# A minibinder against a SprT-like protein from Halarchaeum

The starting design was a 94-residue minibinder that lay along its target, a SprT-like domain-containing protein from Halarchaeum, touching it through a helix, a short strand and acidic loops. All structures and binding outcomes described here were computed predictions, not measurements.

Target sequence: MRLTDAAVLRGWMAYETRRAAETTPLDVDPALVSHAVSSRAKRRAGACRHTPLPDGEIGVRPDWDAHPAIHRETTVTLAARAAESFDEATLRGVLSHELLHVEQVQAYGVTDHGPAFRERAAALDVPLTCPSFAEPAYRLRCAGCDAVVGRRYRRCPSVETPERYHTNCCDAPLAVEDCR

Starting binder: MLSREEKLAKARLVADAIIEKIEAEEIEDYDDDDLAADDVVHALEEMGIRVSMKDARSIRKLAKELIKEYFDRQGRHFPYGEDDDPDEGDNFRD

Modelled complex:
Amino acid sequence: MRLTDAAVLRGWMAYETRRAAETTPLDVDPALVSHAVSSRAKRRAGACRHTPLPDGEIGVRPDWDAHPAIHRETTVTLAARAAESFDEATLRGVLSHELLHVEQVQAYGVTDHGPAFRERAAALDVPLTCPSFAEPAYRLRCAGCDAVVGRRYRRCPSVETPERYHTNCCDAPLAVEDCR
Amino acid sequence: MLSREEKLAKARLVADAIIEKIEAEEIEDYDDDDLAADDVVHALEEMGIRVSMKDARSIRKLAKELIKEYFDRQGRHFPYGEDDDPDEGDNFRD
């Protein structure tokens, strides 16, 4: 199965969401979860979007009968570039992280990364971080010794005006390598 | 060397400036991109405030937390893995 195809990836996300809800302690109603793929994301592997409940608090379950259903609905997005770079197990970790935020939304209408979230992630063996999947767009090299002295993922001041900077190793100018 | 309080105040200035640019759609890729320390130096320079790259790295981390908090309030929770730190391994200065 090629997870690099957006339609295939979305189907895999929907399947894995249902599997997690049915076979793990994750308390998520999959019917309220939409899935999307971002072709634009460069460094962020996943995201969870929702309409926050205005007075929502982590740990406080609202009277959901008194609130519009949209405050429990989420869209989970994975980066296409992450799917190109990660094996399936790593990509499942990214999805599982976002599903913990789905759990927060469905329970409380809001999200955070507070102590309760971190404890829940540990209990479910869900990662709090993911490996880098982006190659730098630019490498900054020392003009004196050619050592890499920095990496950048877009046009930053160090890339645009490298003459304003000097390396700590040789006190030499930056040389900018365009990596694509 | 700036104190923690001074770094936080400057981080608020940077965060507010970046949020303003996002709201005006002047920053295409912020949701997907990093804020680097040299961006912080230049943003503060435009406000007449000079900081070293070393202090800018600390200010950057604080500013990213403030920006993340703003997105969380908007229901635009981001990101898994946070931001990769583009300043990791930097060995240069202004």

The binder's loop from Asp32 to Asp34 formed salt bridges with the target's Lys42, Arg43 and Arg44. In its second helix, Asp38, Asp39 and Glu45 paired with target Arg152, Arg154 and Arg164, respectively. The strand laid Phe78 against target Arg44 and Ala47, while the tail settled Phe92 among target Leu140, Val149, Tyr165 and Leu174.

## Pro79His

Pro79His, placed in the starting design, appeared favorable to predicted binding. Proline in the binder's strand had only grazed target Gly46. Histidine made a backbone hydrogen bond to it and rested against target His97, while binder His77 gained a backbone bond to target Cys48. Proline lacks an amide hydrogen, so its replacement probably let the strands pair. This variant became the working design.

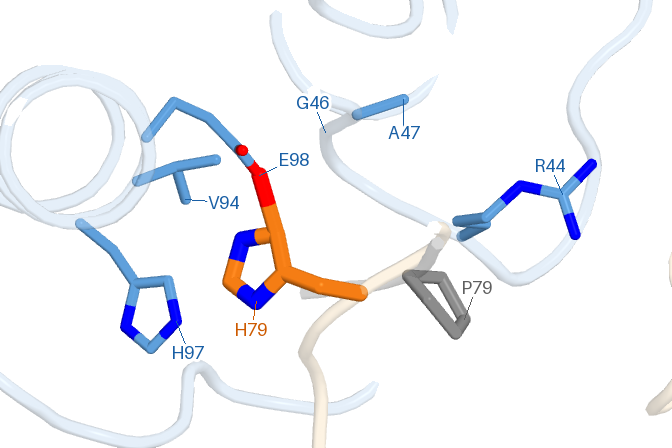
Pro79His, with the old side chain gray, the new one orange and target residues, including Gly46 and His97, blue. Only one of the repeated predictions is pictured each time, with dashes for its possible hydrogen bonds; the text counts only contacts that most of the models share.

## Asp84Tyr

In the Asp84Tyr variant, computed binding diminished. The loop aspartate had hydrogen-bonded to target Ser132 and, through its backbone, to target Arg43. Tyrosine engaged only the arginine, and binder Asp34 lost its backbone bond to target Arg154. A small acid may have suited this basic surface better than a bulky ring. The edit was dropped.

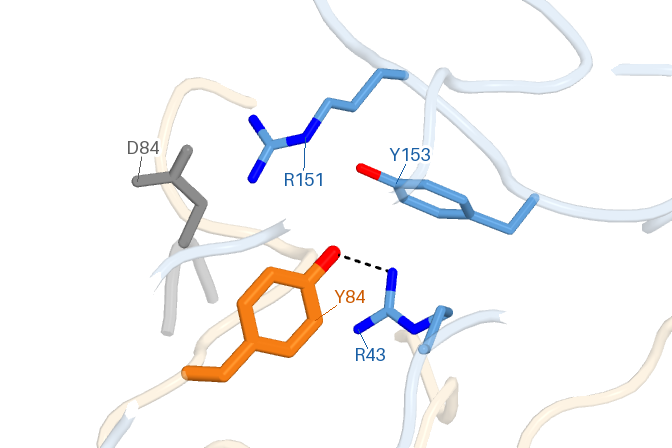
Asp84Tyr near target Arg43, Arg151 and Tyr153, with the old binder overlaid on the new pose.

## Glu82Phe

With Glu82Phe in place, the binder was expected to bind worse. The ring lay against target Val94, His97 and Leu128 through Cys130, but the position's backbone bond to Cys130 disappeared, as did hydrogen bonds from binder Asp84 and Pro86. Accommodating the ring apparently displaced the loop, and Glu82 stayed.

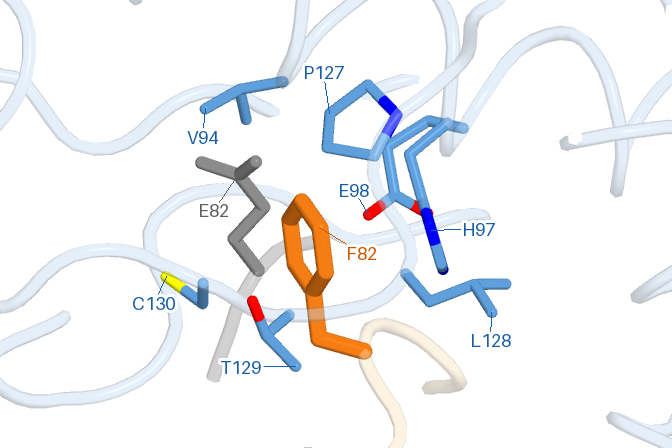
Glu82Phe near target Val94, His97 and Cys130, with the old binder overlaid on the new pose.

## Tyr80Asn

The Tyr80Asn variant's modelled grip was no tighter or looser than before. In the working design, this strand tyrosine only brushed target Ala45 and Cys130, and asparagine made similarly faint contact with target Arg43, Arg44 and Cys130. There seemed to be little to lose, and tyrosine was retained.

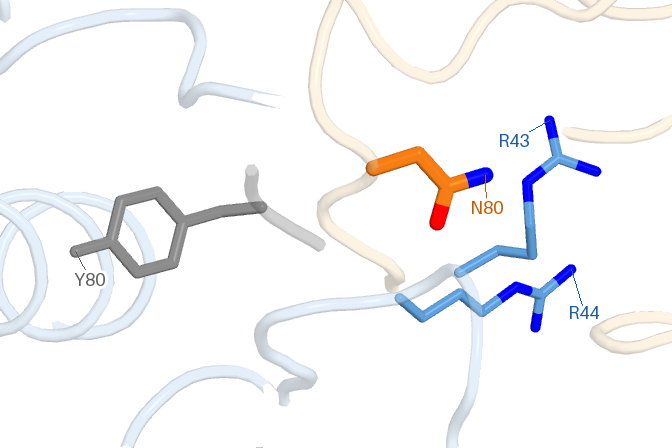
Tyr80Asn beside target Arg43 and Arg44, with the old binder overlaid on the new pose.

## Asp94Val

With Asp94Val, the binder's predicted hold tightened. Its last residue leaned on target Tyr165 both before and after, but a nonpolar side chain plausibly suited that ring better than a carboxylate, which is costly to shield from water. Elsewhere, binder His79 gained contact with target Val94, and binder Tyr80 with target Arg43. The edit was carried forward.

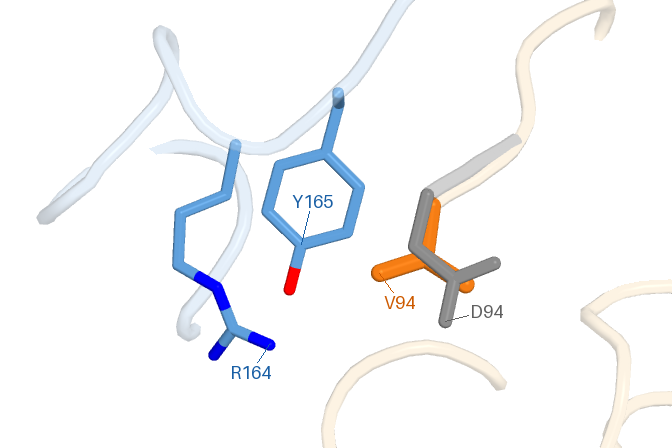
Asp94Val beside target Arg164 and Tyr165.

## Asp33Asn

When Asp33Asn was tried, computed binding held steady. This loop position gave up a salt bridge to target Arg154 and gained a backbone hydrogen bond to target Arg43. The exchange may have roughly balanced, and the working design was left unchanged.

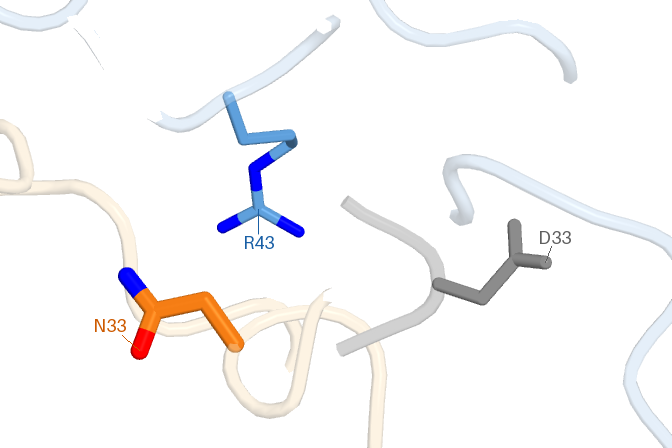
Asp33Asn beside target Arg43, with the old binder overlaid on the new pose.

## Pro86Ile

Pro86Ile seemed inconsequential for predicted binding. Isoleucine kept the loop's contact with target Tyr153, but lost proline's contact with target Arg43 and its backbone bond to target Arg152. New contacts from binder Asp29, Asp31 and Asp33 may have compensated. Proline remained.

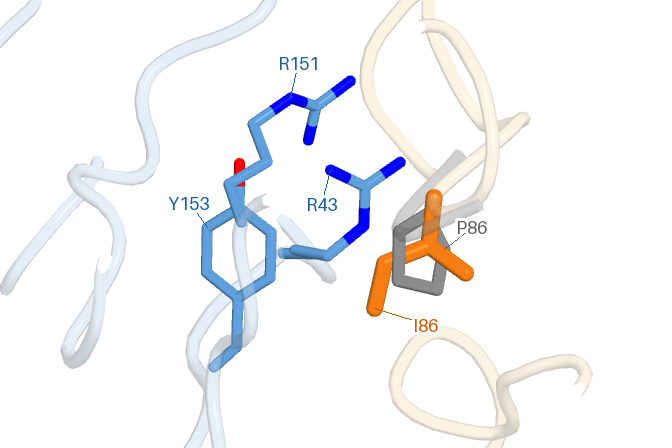
Pro86Ile among target Arg43, Arg151 and Tyr153.

## Val94Leu

In the Val94Leu variant, modelled binding was preserved. At the binder's terminus, leucine still met target Tyr165 and also reached target Arg164. Nonpolar character apparently mattered more here than extra length, and the working design kept valine.

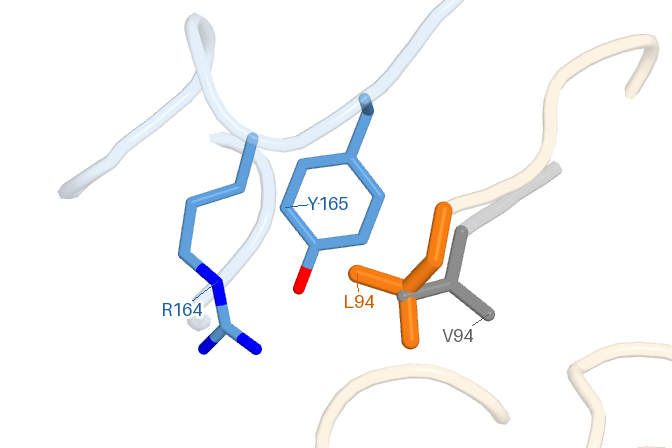
Val94Leu beside target Arg164 and Tyr165.

## Glu45Lys

With Glu45Lys in place, the binder was expected to bind about as well as before. The second helix lost its salt bridge to target Arg164, and lysine found no lasting partner. That bridge probably contributed little, as is common where water competes for the charges. The edit was not adopted.

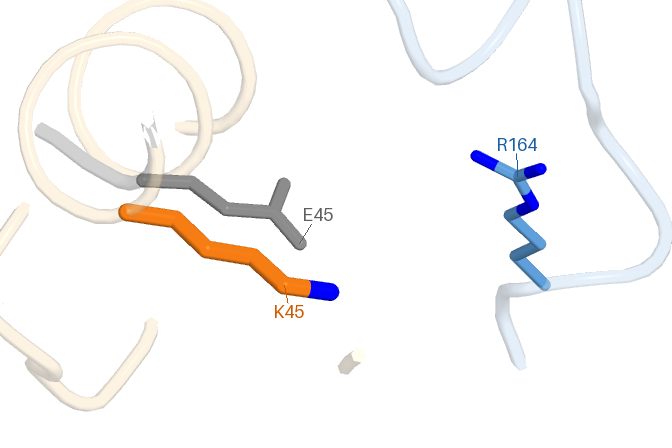
Glu45Lys near target Arg164.

## Asp32Glu/Asp33Asn

The Asp32Glu/Asp33Asn variant's predicted grip was tighter than before. Binder Asp32 had hydrogen-bonded to the target backbone from Lys42 to Arg44, whereas the longer glutamate formed a salt bridge with Arg44. Binder Asn33 again traded the bridge to target Arg154 for a backbone bond to target Arg43, and binder Tyr80 gained a hydrogen bond to target Arg44. Since Asp33Asn alone had been neutral, the gain likely depended on glutamate, by itself or together with asparagine. Both edits entered the working design.

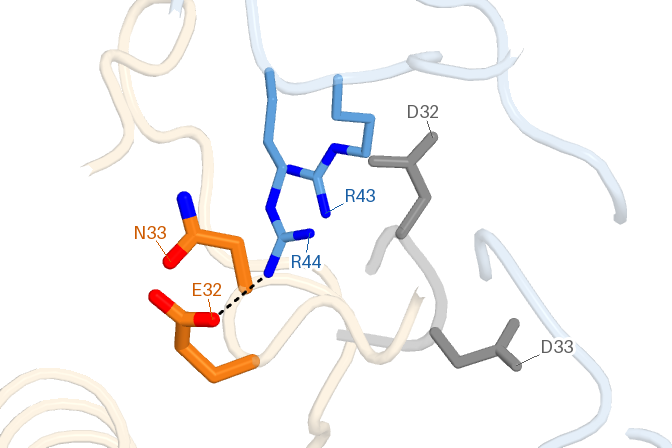
Asp32Glu/Asp33Asn beside target Arg43 and Arg44, with the old binder overlaid on the new pose.

## Gly75Leu/Val94Leu

With Gly75Leu/Val94Leu, the computed hold loosened greatly. Binder Gly75, just ahead of the strand, had shared a backbone hydrogen bond with target His50; leucine lost it and merely skimmed target Pro52. Binder Leu94 again met target Arg164 and Tyr165. Because Val94Leu had been harmless in the previous working design, the likelier cause was the loss of glycine, which permits backbone angles that leucine disfavors. Neither edit was kept.

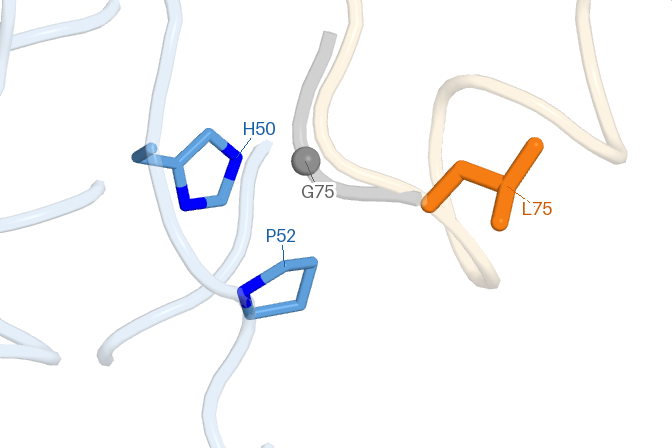
Gly75Leu near target His50 and Pro52.

## Glu88Ile

When Glu88Ile was tried, predicted binding stayed level. The loop glutamate had bonded to target Arg151 through its backbone, while isoleucine made only glancing contact. Neither that bond nor the charge appeared essential, though the working design retained Glu88.

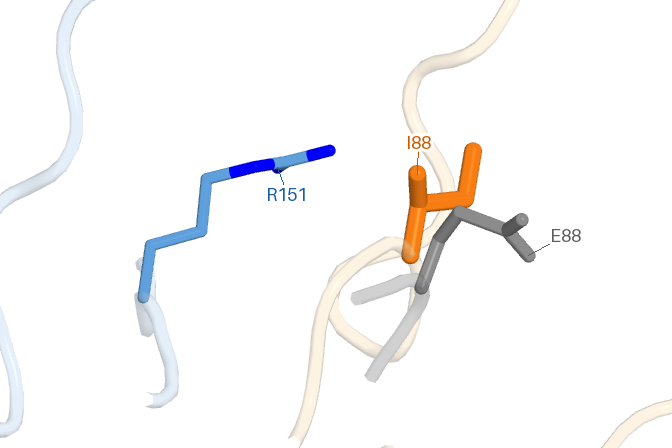
Glu88Ile beside target Arg151.

## Asp34Asn

Asp34Asn, placed in the working design, appeared unfavorable to modelled binding. The loop aspartate had formed a salt bridge with target Arg43 and nestled against target Tyr153 and Arg154. Asparagine offered hydrogen bonds to the arginines instead. With size almost unchanged, the missing negative charge was the most plausible explanation, and Asp34 stayed.

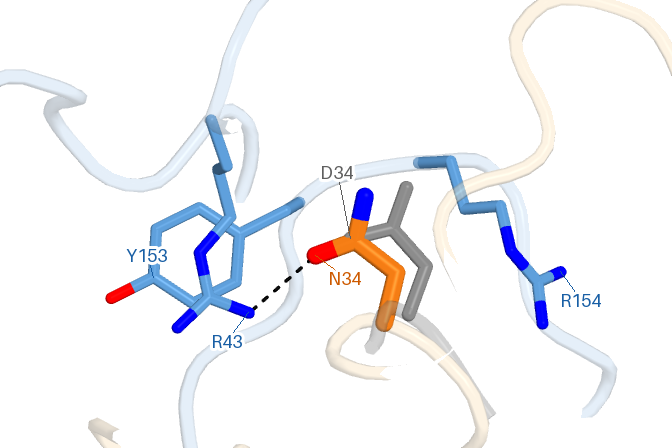
Asp34Asn among target Arg43, Tyr153 and Arg154.

## Leu35Phe/Glu88Asp

In the Leu35Phe/Glu88Asp variant, predicted binding weakened. Contacts at the edited loop positions did not explain this: residue 35 still scarcely reached target Arg154, and residue 88 kept its backbone bond to target Arg151. Elsewhere, target Arg44 switched its salt bridge from binder Glu32 to Asp29, suggesting a shifted loop. Neither edit could be singled out, and both were dropped.

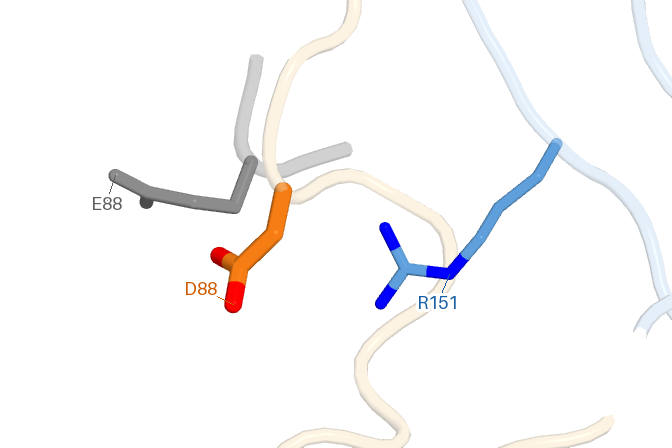
Glu88Asp beside target Arg151.

## Phe78Trp/Asp90Ile

With Phe78Trp/Asp90Ile in place, the binder was expected to bind less well. In the strand, tryptophan kept phenylalanine's contacts with target Arg44 and Ala47 and added Ala41 and Gly46. In the tail, isoleucine forfeited the salt bridge to target Arg152. The lost charge, the larger ring or both could have been responsible, and the pair was set aside.

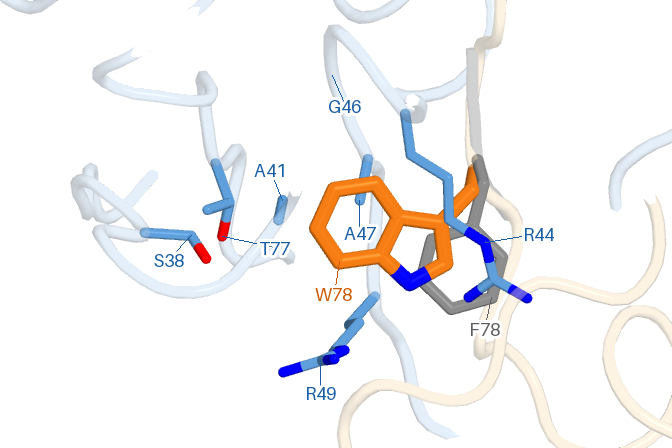
Phe78Trp among target residues including Ala41, Arg44, Gly46 and Ala47.

## Tyr30Trp/Asp39Lys

The Tyr30Trp/Asp39Lys variant's computed grip was far looser than before. Tryptophan preserved the loop's backbone bond to target Arg44. Lysine, in the second helix, lost aspartate's salt bridge to target Arg154 and its contact with target Cys156, and only brushed target Pro157. Reversing a charge beside an arginine was the more obvious liability, although neither edit was tested alone. Both were discarded.

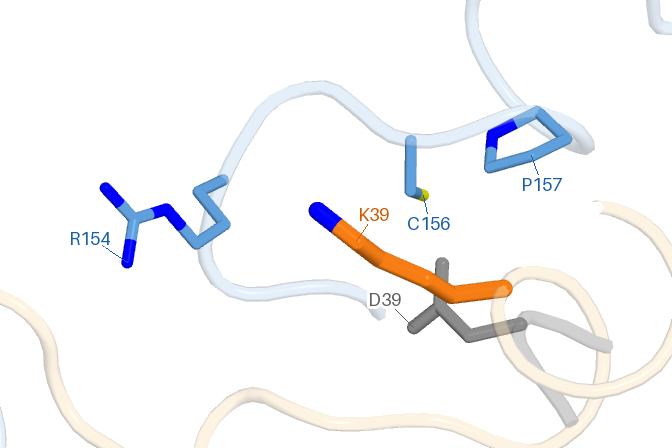
Asp39Lys near target Arg154, Cys156 and Pro157.

## The resulting design

The best design overall carried Asp32Glu/Asp33Asn/Pro79His/Asp94Val. It was predicted to bind far better than the start, and its interface was modelled with confidence.

Final binder: MLSREEKLAKARLVADAIIEKIEAEEIEDYDENDLAADDVVHALEEMGIRVSMKDARSIRKLAKELIKEYFDRQGRHFHYGEDDDPDEGDNFRV

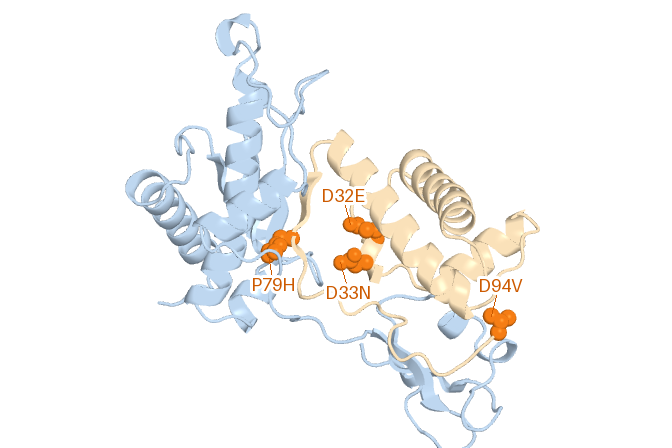
The whole final complex, with the target pale blue, the binder pale orange and side chains that differ from the start as orange spheres.

## What the target wants from a binder

The predictions favored acidic side chains facing the target's arginines: binder Glu32, tested alongside Asn33, toward Arg44, binder Asp34 toward Arg43, and probably binder Asp39 and Asp90 toward Arg154 and Arg152. Not every acid mattered, since binder Glu45 and Glu88 could each lose their negative charge without evident cost.

They also favored backbone pairing along target Ala45 to His50, with histidine rather than proline at binder position 79 and, most likely, glycine at 75. At position 94, a nonpolar valine or leucine suited target Tyr165. Binder Asp38, bridging to target Arg152, and the tail from Asn91 to Arg93, with Phe92 in a hydrophobic patch, made extensive contacts but were never varied.

The changes to avoid, by these predictions, were neutralizing binder Asp34, placing aromatic rings at loop positions 82 and 84, and probably introducing bulk at 75 or positive charge at 39. Added nonpolar contact did not appear to repay the loss of the hydrogen bonds that held the loops against the target.